Antibody Design Against an HPr Family Phosphocarrier Protein

Target, an HPr family phosphocarrier protein from Bacillales: MLSHTETMVRIVQEANEFQSSIVLKYNNKFIDAKSLLGLYTTMSDSEEYELHVNGTDAAEATKAMVQVFEKYGLRVKVAAS

Starting antibody Fv, numbered sequentially along each chain: VH: EVQLQQSGPVLVKPGASVKISCKASGYDFDFYAIHWVRQSNGKSLEWIGRIRPSIGSISYKHNFKDKASLTVDKSSSTAYMELHSLTSEDSAVYYCARNQYYYWGQGTTLTVSS VL: QAVVTQESALTTSPGETVTLTCRSSTGAVTLRGNANWVQEKPDHLFTGLIAGDGTRNPGVPARFSGSLIGDKAALTITGAQTEDEAIYFCALLYDTTWVFGGGTKLTVL

A model of the two together, with the target as the first chain:
């Protein structure tokens, strides 16, 4: 029942719980998952995004972010590290 | 609206264990971390740890690793913190807070007295 | 261990702009490590004001804003109100560990 706006807020809230860099790649653009403005200007209901996570908490961050994407019906592929 | 309702104040003797509850309502409990924080005399805040119900991950501050145990009961939307081997230095007000510290419980006063 | 330093006390007047700061002992505060800002009012009433990306929590008055100023996180209250008299904490994330500052007592005369 969340709007598109509420979904992006949730992504930002979860991403900011982690020290790791969390970046989404789509159409050769890189989106900082910690930036609400960045998500608003780039993210749509369209294609599969690549999830790039780097940092000491990357494994936990990746699991958490994938679950957020899955909950809201968004497609994400974890990038090879 | 989001609410975090904590269990009532506790008075115990040194060496005891206690379990503090934090019942959440008004949001999807599984998908938000719960943080535990204490406030001692002098008004300082100490982060104790956090738990993510959705993935089951737990993190503790190093000095609380053997002092605190964090659990959740998803069916009742309740987070728990058990505190072990209590001493008078553990007397404080203990809070649960939702991710990013937006929403806080009302606090649970713990008094450890011989 | 990392230390988070805040002003111990600040005084302002209604209608004035006041800025509270939050400094990390380990280096500059960055966008990815923006402070979470929390307000404590009397009788242990805690509420979150500013998220880690610098945005306001829903329902928080627009006079509160989070930013970076130099190497510190900052909470600015533009047009302070008497009800803003409170203690303000920042929290910073170091790997998987959160550290709170000592809090700033804001007095509004």
């Amino acid at each position: 029942m969340l709007s598109h706006t509420e979904t992006m807020v949730r992504i930002v809230q979860e991403a900011n719980e982690f020290q790791s860099s969390i970046v989404l790649k789509y159409n050769n653009k890189f989106i900082d998952a910690k930036s609400l403005l960045g998500l608003y200007t780039t993210m749509s209901d369209s294609e599969e995004y690549e999830l790039h996570v780097n940092g000491t908490d990357a494994a936990e961050a990746t699991k958490a972010m994938v679950q957020v994407f899955e909950k809201y019906g968004l497609r994400v592929k974890v990038a090879a590290s | 609206e989001v609410q975090l309702q904590q269990s009532g104040p506790v008075l115990v003797k040194p060496g005891a264990s206690v379990k503090i509850s934090c019942k959440a309502s008004g949001y999807d409990f599984d998908f938000y971390a719960i943080h535990w924080v204490r406030q001692s005399n002098g008004k300082s805040l100490e982060w104790i740890g956090r738990i993510r119900p959705s993935i089951g991950s737990i993190s503790y501050k190093h000095n609380f690793k053997d002092k605190a145990s964090l659990t959740v009961d998803k069916s009742s939307s309740t987070a728990y913190m058990e505190l072990h081997s209590l001493t008078s230095e553990d007397s404080a007000v203990y809070y649960c807070a939702r991710n990013q510290y937006y929403y806080w419980g009302q606090g649970t006063t713990l008094t450890v007295s011989s | 261990q990392a230390v988070v330093t805040q002003e111990s006390a600040l005084t302002t007047s209604p209608g004035e702009t006041v800025t509270l700061t939050c400094r990390s002992s380990t280096g500059a505060v960055t966008l990815r490590g923006n402070a979470n800002w929390v307000q404590e009012k009397p009788d242990h009433l805690f509420t979150g004001l500013i998220a880690g990306d610098g945005t306001r929590n829903p329902g928080v008055p627009a006079r509160f804003s989070g930013s970076l100023i130099g190497d510190k996180a900052a909470l600015t209250i533009t047009g302070a109100q008497t009800e803003d008299e409170a203690i303000y904490f920042c929290a910073l994330l170091y790997d998987t560990t959160w550290v709170f500052g000592g809090g700033t007592k804001l007095t509004v005369l």

All structures and binding effects described here are computed predictions, and none has been measured.

Candidate 1. VH R50Y is predicted to destabilize the complex. In the starting design, this CDR-H2 arginine forms a salt bridge with E60 on a target helix. The tyrosine variant has no reliable pose, so its contacts are unknown. A likely explanation is that a rigid, neutral ring cannot replace a flexible cation beside a carboxylate. The starting design remains the working design.

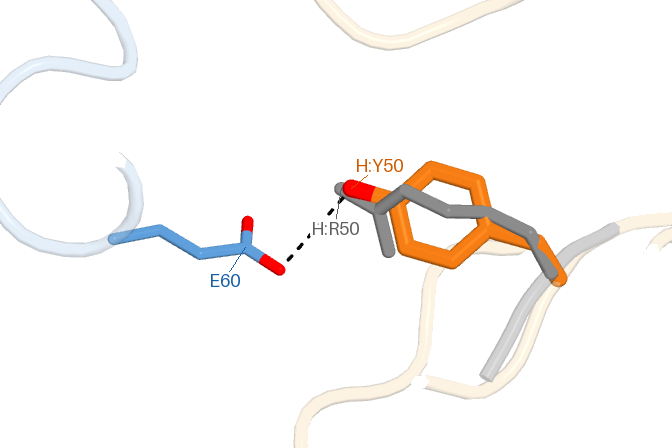
VH R50Y beside target E60, with the old side chain in gray, the new one in orange and target residues in blue. These views use one predicted model apiece and draw its polar contacts as dashes; some don't hold up in repeat predictions, and the text doesn't count them.

Candidate 2. VH I55L + VL D95S is predicted to be beneficial. In CDR-H2, leucine rests against the same helical target residues as isoleucine: K63, A64 and Q67. In CDR-L3, serine retains the aspartate's hydrogen bond to target T56 and adds one from its backbone to target Q19, while VH S54 loses its backbone hydrogen bond to target Q67. Removing a negative charge near target D57 may help, as may leucine's different branching, but their effects cannot be separated. Both swaps enter the working design.

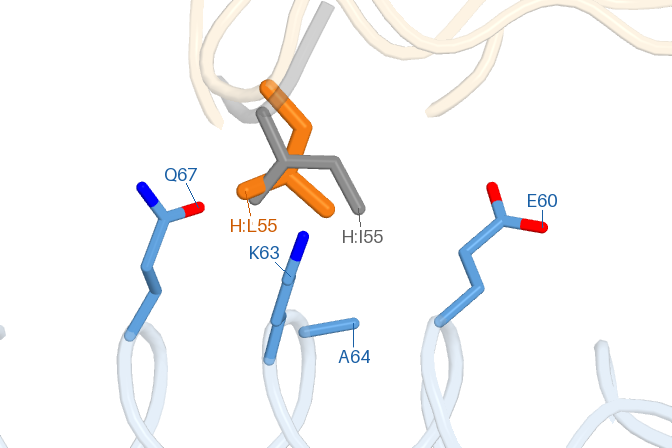
VH I55L with target E60, K63, A64 and Q67.

Candidate 3. VH N99L + VL T55I + VL N57L is predicted to stabilize the complex. In CDR-L2, T55 touches only target L36, whereas I55 also reaches target V9 and V12, a nonpolar patch well suited to isoleucine. VL L57 grazes target Q13, where asparagine made no lasting contact, and VL D53 settles against target S35. In CDR-H3, position 99 gives up its packing on target E17, and both VH Q100 and VL N34 lose hydrogen bonds to the target N16 backbone. Better hydrophobic burial plausibly outweighs these losses, although no swap is tested alone. All three are carried forward.

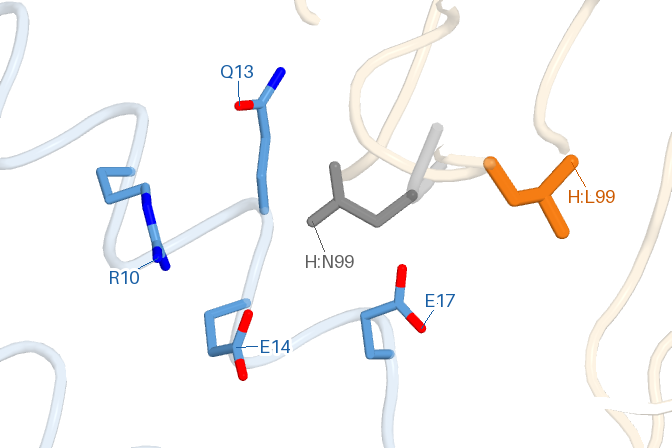
VH N99L with target R10, Q13, E14 and E17.

Candidate 4. VH D28E + VL G52K + VL S95N is predicted to be strongly deleterious. In the working design, VH D28 in CDR-H1 forms a salt bridge with target K71, VL G52 in CDR-L2 lies just against target N16, and the VL S95 backbone bonds to target Q19. The variant cannot be placed with confidence. Glutamate and asparagine are modest changes, so a long, charged lysine replacing glycine is a reasonable suspect, but the cause is unresolved. None is kept.

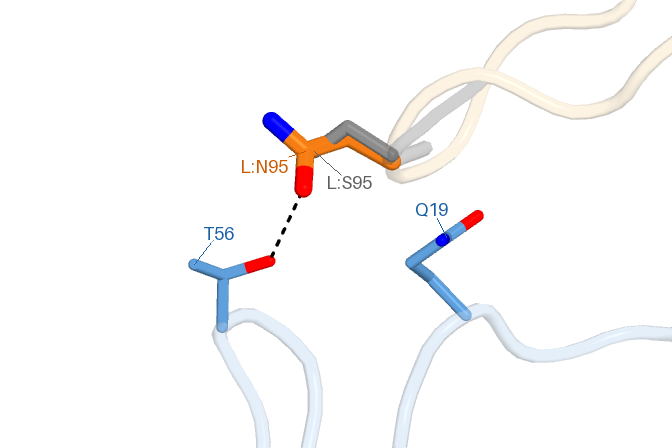
VL S95N with target Q19 and T56.

Candidate 5. For VH S54F + VL Y94L, the prediction is a large destabilization. VH S54 in CDR-H2 hydrogen bonds to target Q67, and VL Y94 in CDR-L3 only brushes target Q19. No dependable pose emerges after the swaps. Phenylalanine may be too bulky and rigid for this spot beside the helix, or losing the tyrosine may alter the shape of CDR-L3. The working design is unchanged.

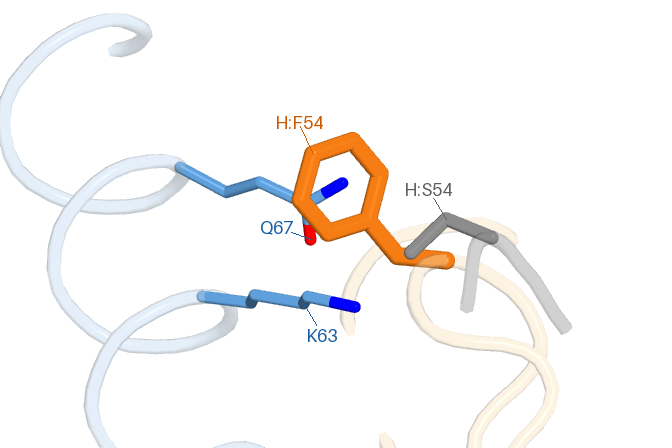
VH S54F, laid onto the earlier design's pose, with target K63 and Q67.

Candidate 6. VH Y101T is predicted to be neutral. This CDR-H3 tyrosine has no persistent contact with the target, and threonine only grazes target Q13. Elsewhere, VH Q100 regains its hydrogen bond to the target N16 backbone and VL T96 packs against target D57, without a net benefit. The aromatic ring appears dispensable, but the swap is not adopted.

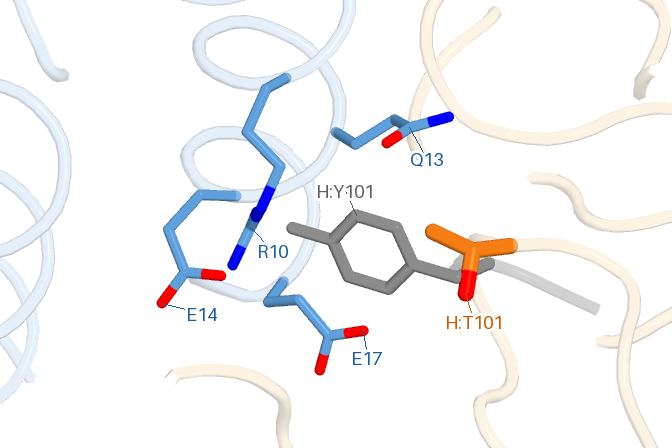
VH Y101T with target R10, Q13, E14 and E17.

Candidate 7. VL W98R is predicted to stabilize the complex greatly. The CDR-L3 tryptophan makes only glancing contact with target N16 and E17. Arginine forms a salt bridge with E17 and a hydrogen bond to its backbone. VH R50 also gains a salt bridge to that glutamate, while VH R52 packs against target A64 and VH L99 against target R10. A cation suits this acidic site, but removing the bulky indole may also let neighboring loops seat better. The swap is responsible for the gain, though the charge itself may not be. It joins the working design.

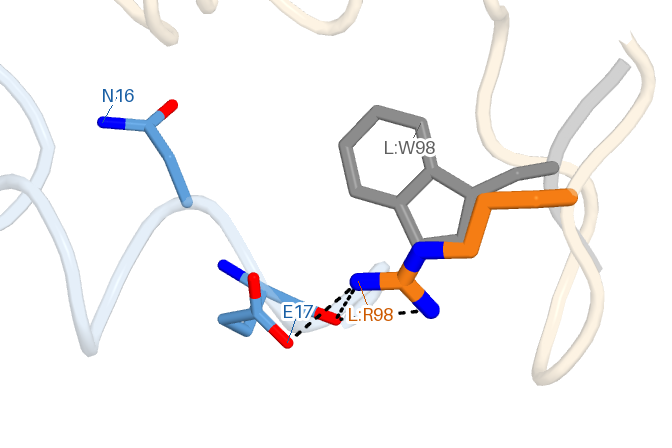
VL W98R with target N16 and E17.

Candidate 8. VL L93D on its own is predicted to be highly deleterious. The CDR-L3 leucine packs against F18 in a target loop, and the aspartate variant yields no trustworthy pose. Burying a carboxylate against an aromatic ring would cost its hydration, and the neighboring target E17 could repel it. This position appears to favor a nonpolar side chain, and leucine stays.

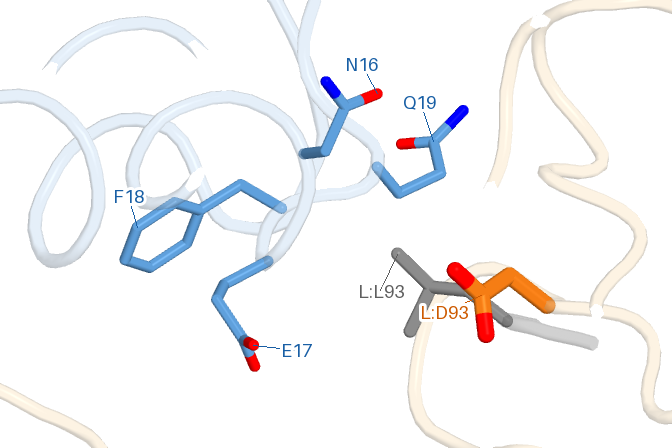
VL L93D with target N16, E17, F18 and Q19.

Candidate 9. VL N34F + VL L93D + VL S95F is predicted to destabilize the complex severely. Beforehand, VL N34 in CDR-L1 has no stable target contact, VL L93 rests on target F18, and VL S95 hydrogen bonds to target T56. The new pose is too uncertain to interpret. Since L93D alone gives a large predicted loss, little can be learned about the phenylalanines except that they do not rescue it. All three swaps are dropped.

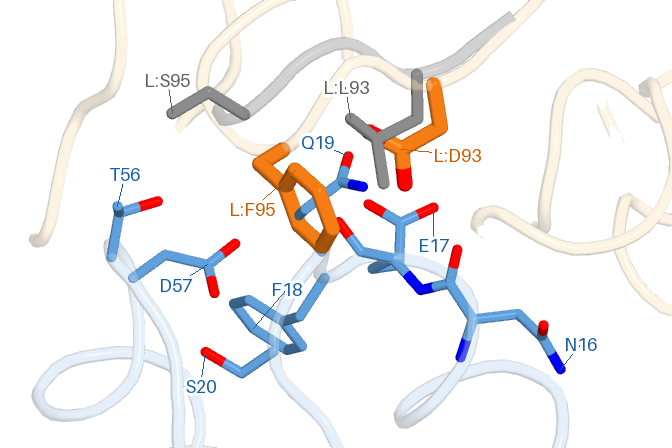
VL S95F and VL L93D, laid onto the earlier design's pose, with target N16, E17, F18, Q19, S20, T56 and D57.

Candidate 10. VL G33N + VL S95D is predicted to be deleterious. In CDR-L1, position 33 loses its faint contact with target N16, although VL N34 now packs against that residue and bonds to its backbone. VL D95 preserves the hydrogen bond to target T56, but VL D53 loses its bond to the target L36 backbone. Together with candidate 2, this suggests that aspartate at VL 95 is unfavorable, perhaps because target D57 is nearby. Replacing the flexible glycine could equally be responsible. Neither swap is retained.

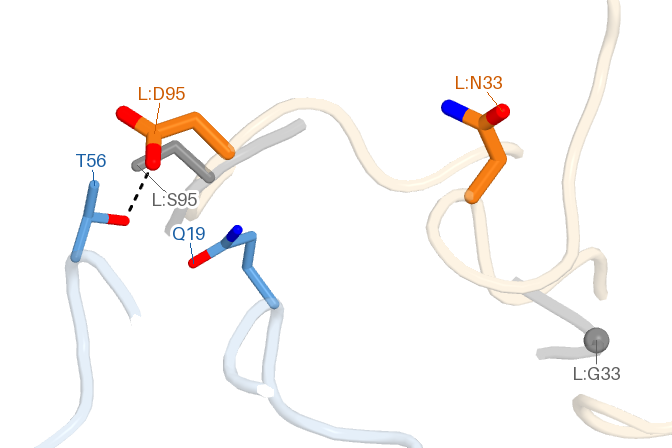
VL S95D and VL G33N, with target Q19 and T56.

Candidate 11. VH Y102D + VL N34S + VL S95Q is predicted to be beneficial. VH 102 in CDR-H3 loses a marginal contact with target Q13, and VL 34 has no steady target contact before or after. VL Q95 trades the hydrogen bond to target T56 for a light touch on target Q19. VH L55 also loses contact with target Q67, VH L99 with target R10, and VH Q100 no longer bonds to the target Q13 backbone. These contact changes do not explain the gain, which cannot be assigned to any one swap. All three pass into the working design.

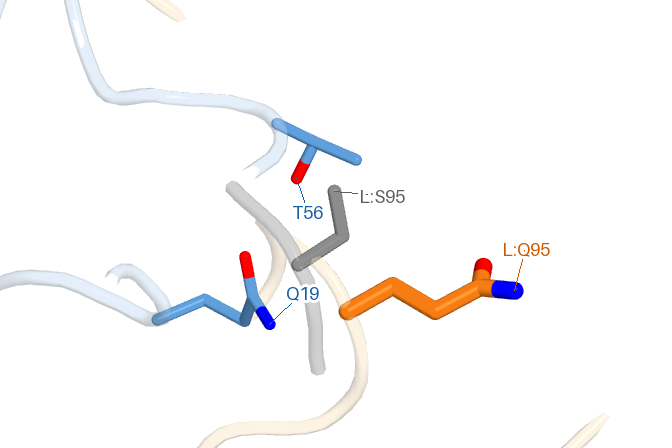
VL S95Q with target Q19 and T56.

Candidate 12. The predicted effect of VH S54K is neutral. Serine's hydrogen bond to target Q67 gives way to slight contact from lysine. VH L55 recovers its packing against Q67, while VH Q100 loses its bond to the target N16 backbone. The serine hydrogen bond therefore seems optional, and its loss alone is unlikely to explain candidate 5. A flexible lysine may find room where a ring would not. Serine stays in the working design.

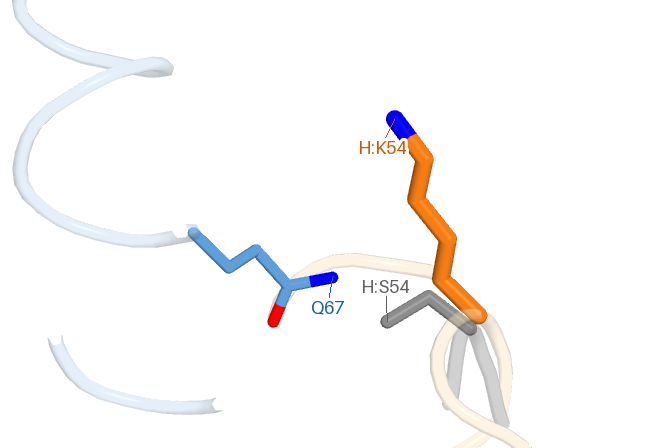
VH S54K beside target Q67.

Candidate 13. VH D28N + VL R98G is predicted to leave the stability of the complex about the same. The VH 28 salt bridge to target K71 shrinks to a faint contact, and glycine at VL 98 loses both the salt bridge and the backbone hydrogen bond to target E17. Meanwhile, VH L55 packs against target Q67 and VH L99 against target R10. Repacking may offset the losses, or the swaps may compensate for each other. The result suggests that much of the gain in candidate 7 could come from removing tryptophan. Neither swap is adopted.

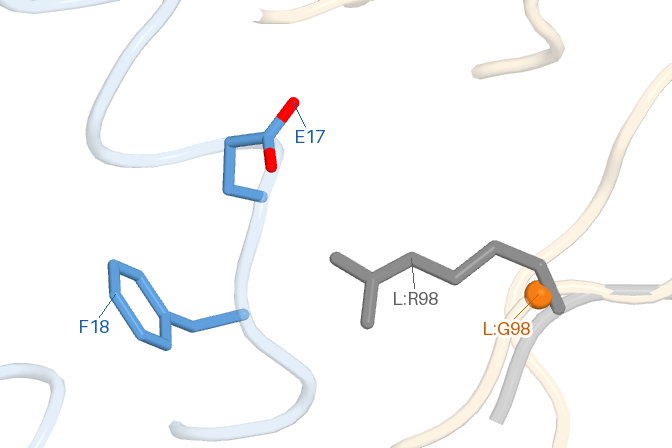
VL R98G with target E17 and F18.

Candidate 14. VH I34M + VL R32G is predicted to be neutral. VH 34 in CDR-H1 makes no regular target contact with either side chain. In CDR-L1, VL R32 only skims D32 on a target strand, and glycine instead skims target K34. The arginine forms no salt bridge despite the opposite charge nearby, which may be why it can be spared. The working design stays as it is.

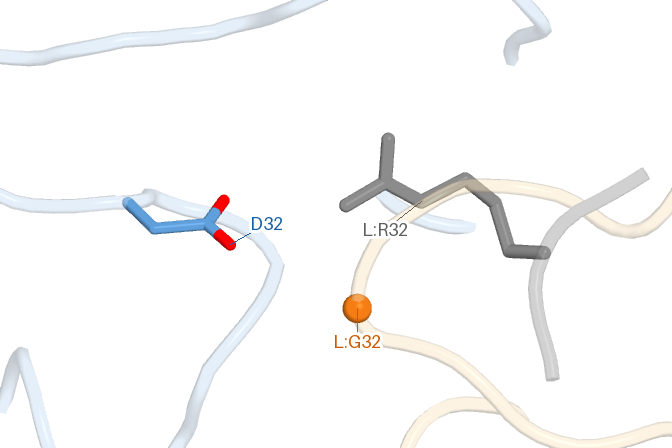
VL R32G beside target D32, with the old binder laid onto the new pose.

Candidate 15. VL G52P is predicted to be neither beneficial nor deleterious. Glycine lightly touches target V12 and N16, whereas proline packs against N16. VH Q100 in turn loses its packing on N16 and its bond to that residue's backbone, bonding instead to the target Q13 backbone. One contact seems to be gained at the expense of another. The position tolerates a compact ring, but the swap is not kept.

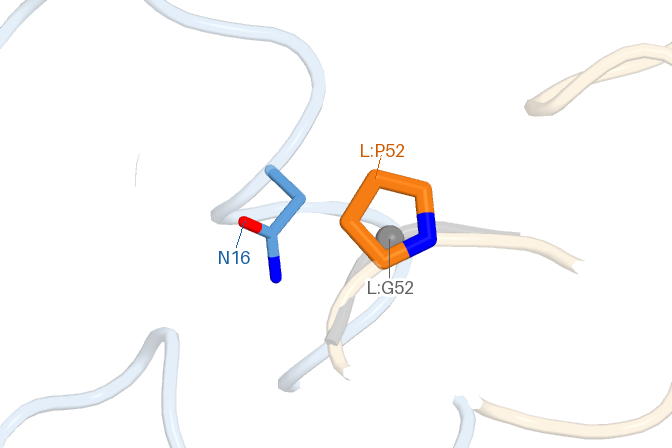
VL G52P beside target N16.

The best design overall is candidate 11, which is predicted to form a much more stable complex than the starting design and has a confidently modelled interface. It carries VH I55L + N99L + Y102D and VL N34S + T55I + N57L + D95Q + W98R.

Final sequence: VH: EVQLQQSGPVLVKPGASVKISCKASGYDFDFYAIHWVRQSNGKSLEWIGRIRPSLGSISYKHNFKDKASLTVDKSSSTAYMELHSLTSEDSAVYYCARLQYDYWGQGTTLTVSS VL: QAVVTQESALTTSPGETVTLTCRSSTGAVTLRGSANWVQEKPDHLFTGLIAGDGIRLPGVPARFSGSLIGDKAALTITGAQTEDEAIYFCALLYQTTRVFGGGTKLTVL

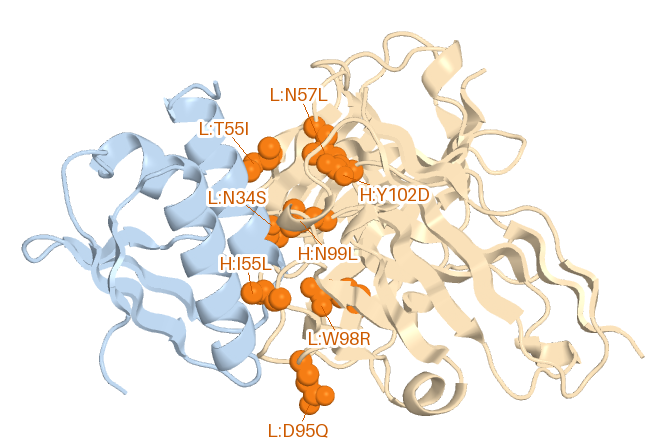
The whole final complex, with the target in pale blue, the binder in pale orange and side chains that differ from the start as orange spheres.

The predictions favor a binder that meets the target's acidic E14, E17 and E60 with cations and hydrogen bond donors. VH R50 bridges target E17 and E60, VH R52 pairs with target E14, VH H35 and Q100 bond to target E17, and VH S57 bonds to target E60. Arginine is preferred over tyrosine at VH 50. At VL 98 it is far preferable to tryptophan, although glycine is tolerated there alongside VH D28N.

Around this polar center, the modelled interface favors nonpolar side chains: VL L93 on target F18, VL I55 on target V9, V12 and L36, VH L55 on target K63 and A64, and VH F31 among target R10, Q67, V68, K71 and Y72. The polar contacts of VH D28 and S54 seem more replaceable, and the predictions lean toward an uncharged serine or glutamine at VL 95. The clearest things to avoid are aspartate at VL 93, tyrosine at VH 50 and tryptophan at VL 98. Lysine at VL 52, phenylalanine at VH 54 and aspartate at VL 95 also warrant caution, though each is tested only alongside other swaps.